# Nanobody substitutions against a DUF952 protein

The target is a DUF952 domain-containing protein from Gammaproteobacteria.

Target sequence: MRGCVLLSFLLSTASLAGTTLYHIVSEQELATLTKDNVYTPLNFAKEGYIHFSKLSLIHYYANELYKGESAKKLFLLKVTFSDDDINLKWIGDNPDYYIGLDLSMVEQKTQFIKDQNNQWILPEQGL

Starting nanobody: QVQLVESGGGLVQPGGSLRLSCAASGFGFHVYDMAWFRQAPGKEREGVSWLDSDGSTTTYVDSVKDRFTISRHNANNTVYLQMNMLKPEDTAIYYCAALIVIDDSYSESDYQYWGQGTQVTVSS

Predicted structure:
Amino acid sequence: MRGCVLLSFLLSTASLAGTTLYHIVSEQELATLTKDNVYTPLNFAKEGYIHFSKLSLIHYYANELYKGESAKKLFLLKVTFSDDDINLKWIGDNPDYYIGLDLSMVEQKTQFIKDQNNQWILPEQGL
Amino acid sequence: QVQLVESGGGLVQPGGSLRLSCAASGFGFHVYDMAWFRQAPGKEREGVSWLDSDGSTTTYVDSVKDRFTISRHNANNTVYLQMNMLKPEDTAIYYCAALIVIDDSYSESDYQYWGQGTQVTVSS
Repeated sequence: MRGCVLLSFLLSTASLAGTTLYHIVSEQELATLTKDNVYTPLNFAKEGYIHFSKLSLIHYYANELYKGESAKKLFLLKVTFSDDDINLKWIGDNPDYYIGLDLSMVEQKTQFIKDQNNQWILPEQGL
Repeated sequence: QVQLVESGGGLVQPGGSLRLSCAASGFGFHVYDMAWFRQAPGKEREGVSWLDSDGSTTTYVDSVKDRFTISRHNANNTVYLQMNMLKPEDTAIYYCAALIVIDDSYSESDYQYWGQGTQVTVSS
């Protein structure tokens, strides 16, 4: 059958490849740890990577990592990594990014809000 | 290389309208909050309007409220200032500026990136 036609369709699908992952950051962290449009969290100096998460884990991590947080604002950064980004590495189910985050890669920044139980939640449009 | 480039300034009669544009490049535009500042002759530069990164929250100084509208188009990396019912007092150089997070501060010293400005002149 016509393999040349299938090859041309495969070339066109490369633009859809990618994995959308999320990083939680406070207002102060984003403001103080960004230099020349590149964000590196405080733990980057020790660990050498940035922790990312799937969306399903974000509510849990926001409330575990920022439960006693005095920061006025908390944000969710959305990034879609191409499948060939060699700086994104998975250790088991944990995606880690091994260079500073160029903020030009961020598709969306969404502010968390607090619910009646003082829990960090996302507004519906931020999902 | 970060750039903010304003355009759309000019000479206009009182009661007229202008639309300013600010084209951004070289940084994560949709992560940043955007603002317009202006500096009238012989005065200090002052904030005019502010817009958060997703475009959902806008703030205006009282002197331009209901006459000016700030907006952004993140797909084109552009912020706008629609100026209606212009008055001679609106005569100034208008600057766009970027800050990673606006936290109720209008101080110039907090802004990370600045445009070169565009002249707006409103004269009878």

Every structure and every effect on binding described here is computed rather than measured.

## 1. G28P

The binder's G28, in CDR1, hydrogen-bonds through its backbone to target N37 and S104. Does G28P make this a better binder?

No, it is predicted to be about the same. Proline rests against target N37, L103 and S104, but the backbone bonds disappear and binder F27 and H30 lose packing. Binder I100 and Y113 gain contacts, so the changes may cancel. The starting design remains the parent, the best design so far.

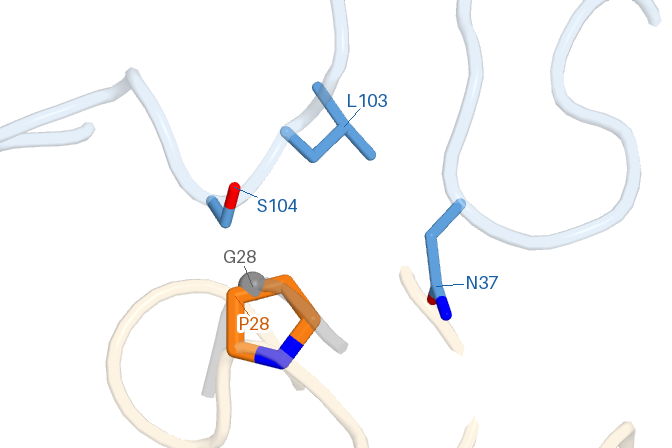
G28P beside target N37, L103 and S104, with the old side chain gray, the new one orange and target residues blue. In every panel, a dashed line is a polar contact in that particular model; some don't hold up in repeat predictions, and the text doesn't count them.

## 2. F27S + V101I + Y113G

Binder F27 lies against target N37, binder V101 against target E27, and binder Y113 grazes target D36 and N37. With all three substituted, would you expect a stronger or weaker binder?

Far weaker, by prediction. No reliable bound structure emerges. Removing two aromatic rings may cost packing or loop support, but no substitution can be singled out.

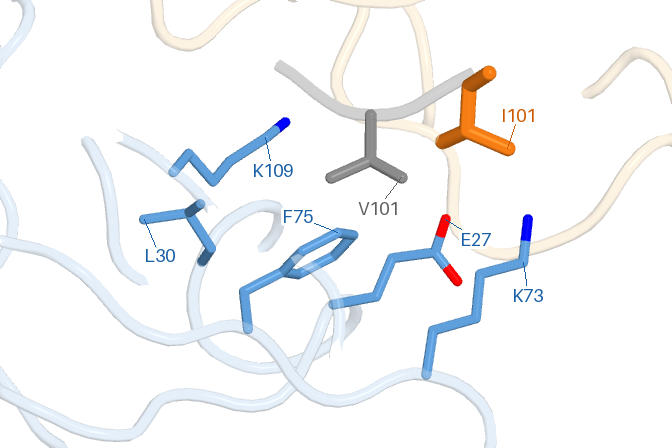
V101I among target E27, L30, K73, F75 and K109.

## 3. Y32N

The binder's Y32, in CDR1, hydrogen-bonds to target N37. Does Y32N retain, exceed or fall short of the parent's binding?

It falls far short in predicted binding, and its placement is uncertain. Asparagine can form hydrogen bonds too, but probably lacks the reach and ring surface this site needs.

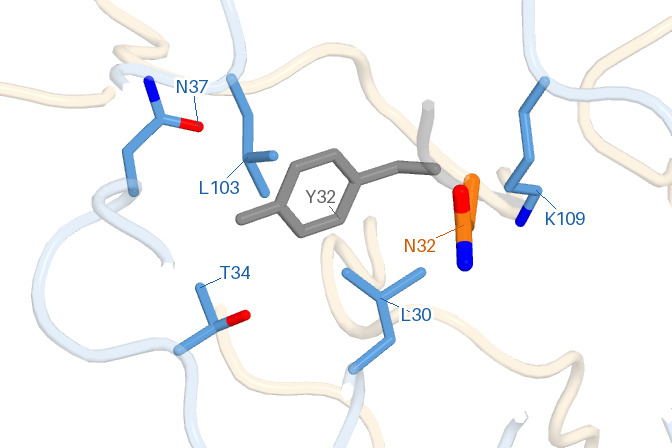
Y32N laid onto the parent's pose, near target L30, T34, N37 and L103.

## 4. D33Y + S53H + Y113M

Binder D33 has no steady partner on the target, while binder S53 brushes target K109 and binder Y113 skims target D36 and N37. Does this candidate gain or lose affinity?

It loses predicted affinity. Yet the new Y33 hydrogen-bonds to target E27 and K73, and the new H53 meets target F75 and K109, bonding to the latter's backbone. Binder M113 makes no lasting contact. These mostly added contacts do not explain the loss.

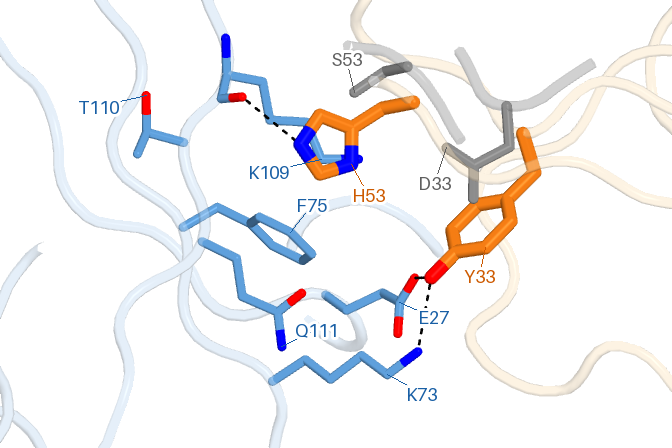
S53H and D33Y with target E27, K73, F75 and K109.

## 5. S53N + I100L + D103S

Binder I100, in CDR3, sits against target L30 and A31. Binder S53 and D103 only graze target K109 and E27, respectively. Could these substitutions boost binding?

No, predicted binding stays about level. The new L100 contacts target L30, T34 and L103, the new N53 leans on target K109, and binder S103 remains peripheral. The broader contact brings no clear benefit, and the parent stays.

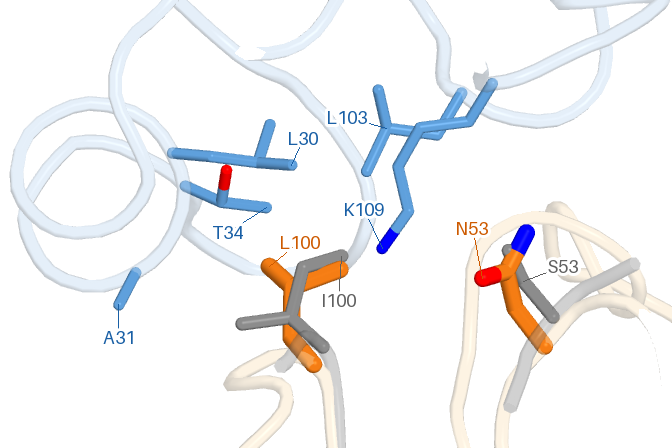
I100L and S53N with target L30, A31, T34, L103 and K109.

## 6. G28P + I100L + D103S

The parent still has G28 bonded to target N37 and S104, I100 against target L30 and A31, and D103 just reaching target E27. Does binding drop with this combination?

No, it is predicted to climb, and this candidate becomes the parent. Binder P28 packs against target N37, L103 and S104. Binder L100 meets target L30, T34 and L103, and its backbone bonds to target K109.

Proline and leucine may cooperate around the nonpolar target L103. Each substitution has already appeared in a neutral candidate, so the credit goes to the combination.

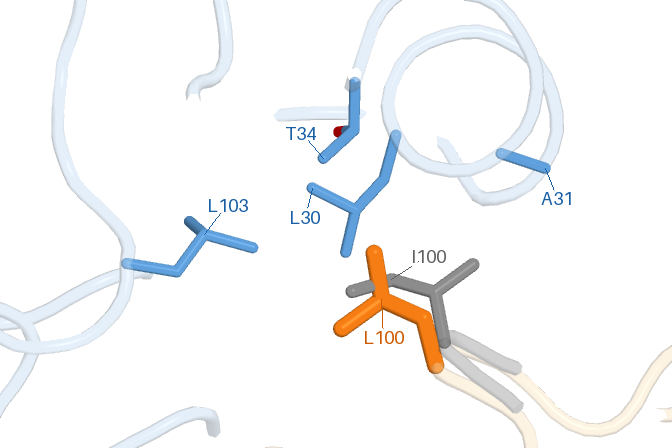
I100L beside target L30, A31, T34 and L103.

## 7. V31L + T57S

Binder V31 rests on target V106 and bonds through its backbone to target K109, while binder T57 has no steady target contact. Does V31L + T57S make a better binder?

No, a far worse one is predicted. The new L31 touches target L103 and V106 but lacks the backbone bond, and the parent's salt bridge from D33 to target K109 disappears. Binder S57 stays uninvolved. Leucine may displace CDR1, though this pair cannot isolate its effect.

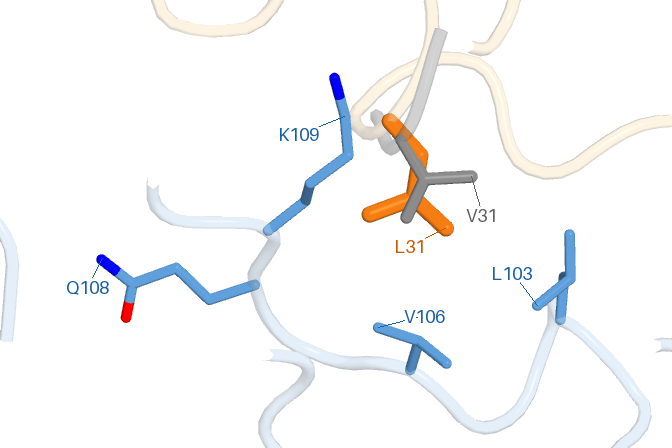
V31L among target L103, V106, Q108 and K109.

## 8. S56D + L100Q

Binder S56 brushes target Q125. Binder L100 nestles among target L30, T34 and L103, its backbone bonded to target K109. Would you call the substituted binder stronger or weaker?

Much weaker in the prediction, with no dependable pose. Polar glutamine probably suits the leucine-lined patch poorly, although the added negative charge may also contribute.

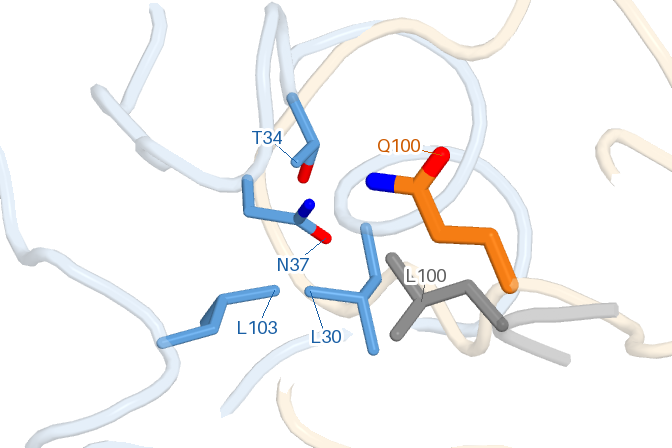
L100Q laid onto the parent's pose, with target L30, T34, N37 and L103.

## 9. S53N + I102M

Binder S53, in CDR2, lightly touches target K109, and the backbone of binder I102 bonds to target K73. Does S53N + I102M match, exceed or fall short of the parent?

It exceeds the parent's predicted binding and takes its place. The new N53 lies against target K109 and hydrogen-bonds to its backbone. Binder M102 keeps the bond to target K73, while binder D33 loses its salt bridge.

Asparagine's longer reach may help, but S53N also appears in neutral candidate 5, so the surrounding residues or methionine could matter.

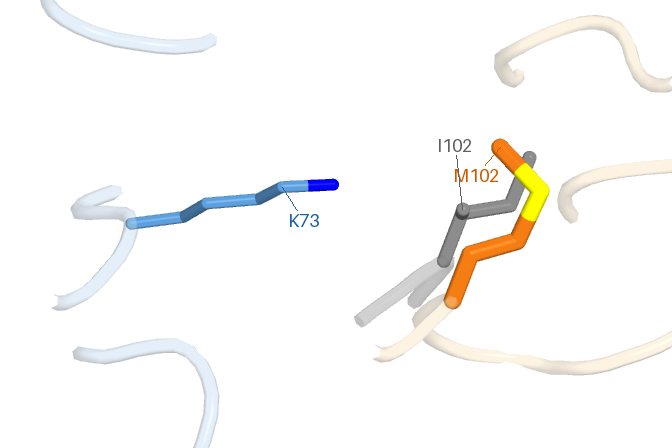
I102M beside target K73.

## 10. V31L

Binder V31 now packs against target V106 and K109, with a backbone bond to the latter. Does V31L alone gain or lose affinity?

It loses a great deal of predicted affinity. Leucine keeps those contacts and adds target L103, but binder Y32 stops packing against target N37. Since the backbone bond survives here, the likelier problem is shape: compact valine may seat CDR1 better.

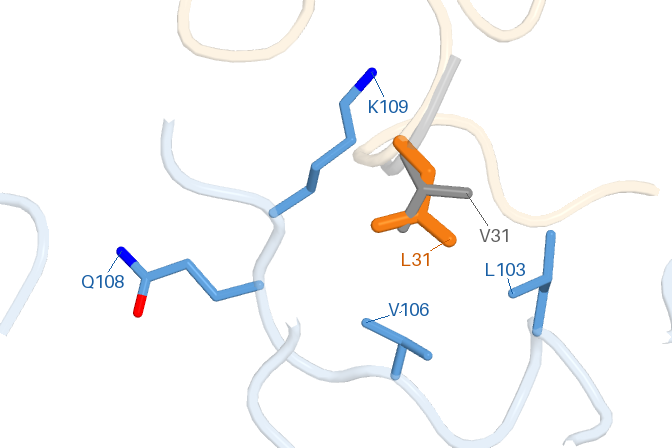
V31L with target L103, V106, Q108 and K109.

## 11. V31L + Y106F

Binder V31 again starts against target V106 and K109, while binder Y106 makes no consistent target contact. Could substituting both boost binding?

No, it is expected to reduce binding sharply. The complex is too uncertain to read contacts from, but V31L alone is already damaging, and removing the tyrosine hydroxyl offers no rescue.

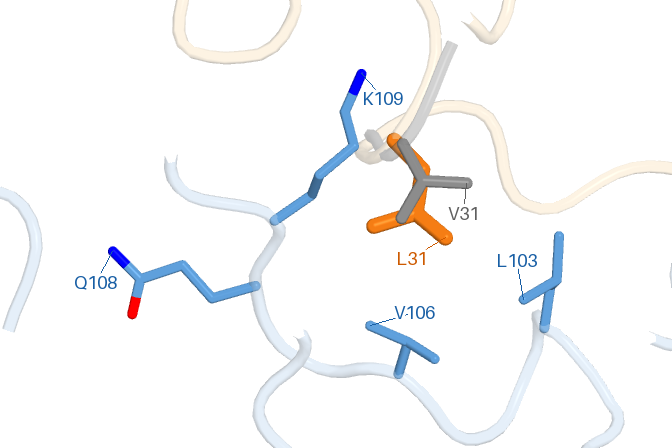
V31L near target L103, V106, Q108 and K109.

## 12. L99V

Binder L99, in CDR3, has no stable contact with the target. Does binding drop with L99V?

No, computed binding rises, and this candidate becomes the parent. Valine has no steady target contact either, but binder D33 regains its salt bridge to target K109. The smaller side chain may help indirectly by letting the loops settle differently.

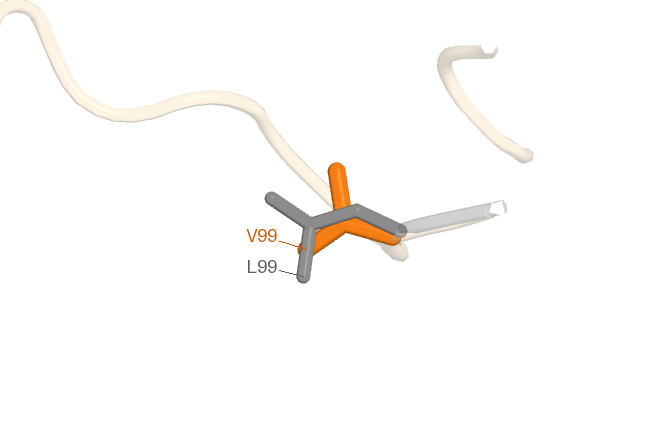
L99V, with no target residue close enough to be drawn.

## 13. V31I + N53R

Binder V31 and N53 both touch and hydrogen-bond to target K109, and the valine also meets target V106. Does V31I + N53R improve the binder?

No, predicted binding is far worse, and the pose changes. The new I31 lies against target Y60 and Y61. The new R53 bonds to target H51, F52, Y61 and P95 and forms a salt bridge with target D96. One or both larger side chains may fit the original site poorly.

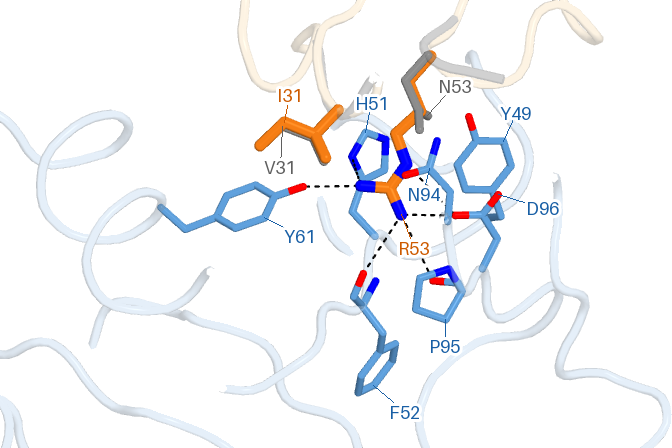
N53R and V31I, with the parent laid onto the new pose, near target H51, F52, Y61, P95 and D96.

## 14. Y32L

Binder Y32 both packs against and hydrogen-bonds to target N37. Would Y32L give a stronger or weaker binder?

A far weaker one, by prediction, with no trustworthy placement. Leucine has neither the flat ring nor the hydroxyl, so it probably cannot engage the target's amide in the same way.

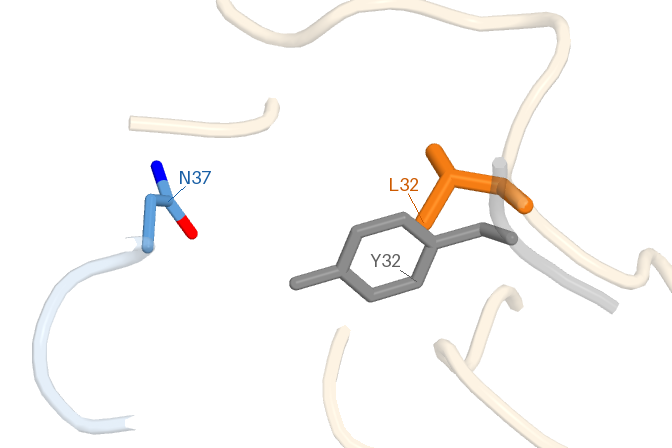
Y32L beside target N37.

## 15. Y32W

The parent's Y32 has the same packing and hydrogen bond with target N37. Does Y32W retain, exceed or fall short of that parent's binding?

It is predicted to fall far short. Tryptophan contacts target L103 instead, binder P28 loses packing, and binder H30 loses its bond to the backbone of target V106. Binder D104 also approaches the like-charged target E27. The bulkier ring seems to push CDR1 out of position.

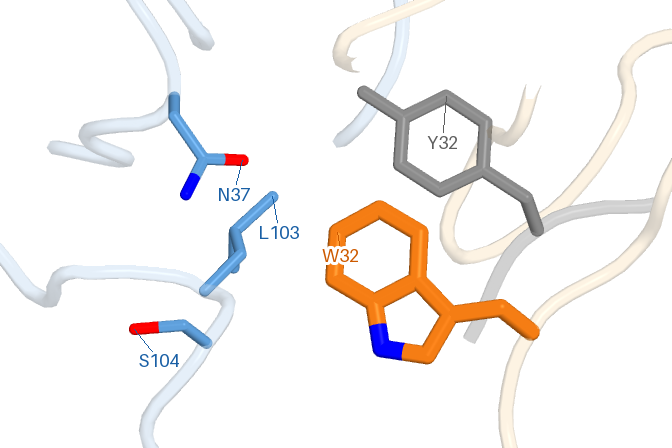
Y32W with target N37, L103 and S104.

## What this target wants

The best design is candidate 12, carrying G28P + S53N + L99V + I100L + I102M + D103S. It is predicted to bind far better than the start, with a confidently modelled interface.

Final nanobody: QVQLVESGGGLVQPGGSLRLSCAASGFPFHVYDMAWFRQAPGKEREGVSWLDNDGSTTTYVDSVKDRFTISRHNANNTVYLQMNMLKPEDTAIYYCAAVLVMSDSYSESDYQYWGQGTQVTVSS

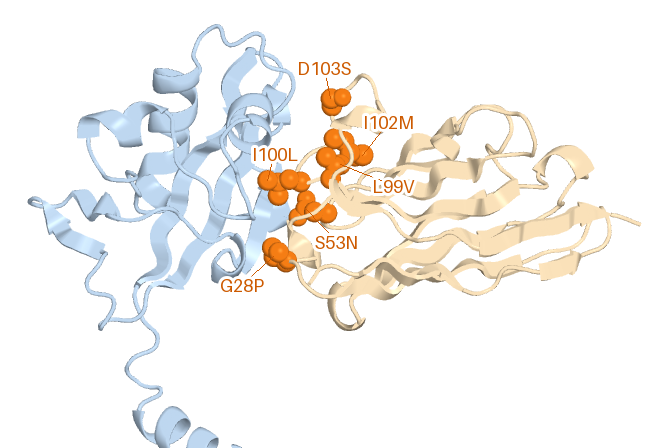
The whole final complex, with the target pale blue, the binder pale orange and side chains that differ from the start as orange spheres.

In CDR1, the predictions favor compact V31 against target V106 and K109, and Y32, with its ring and hydroxyl, at target N37. Binder P28 adds packing, while binder H30 bonds to the backbone of target V106.

In CDR3, they favor nonpolar side chains: L100 against target L30, T34 and L103, and V101 against target E27, L30 and F75, with the binder's small V99 apparently helping indirectly. The binder's M102 backbone and Y113 add hydrogen bonds to target K73 and N37, respectively.

Target K109 ties the three loops together, engaging the binder's acidic D33, its N53 amide and the backbones of its V31 and L100.

The predictions argue against leucine at binder position 31 and against asparagine, leucine or tryptophan at 32. L100Q, V31I and N53R are also suspect, though each appears only in combination. Throughout, preserving the fit of the loops seems to matter more than adding contacts.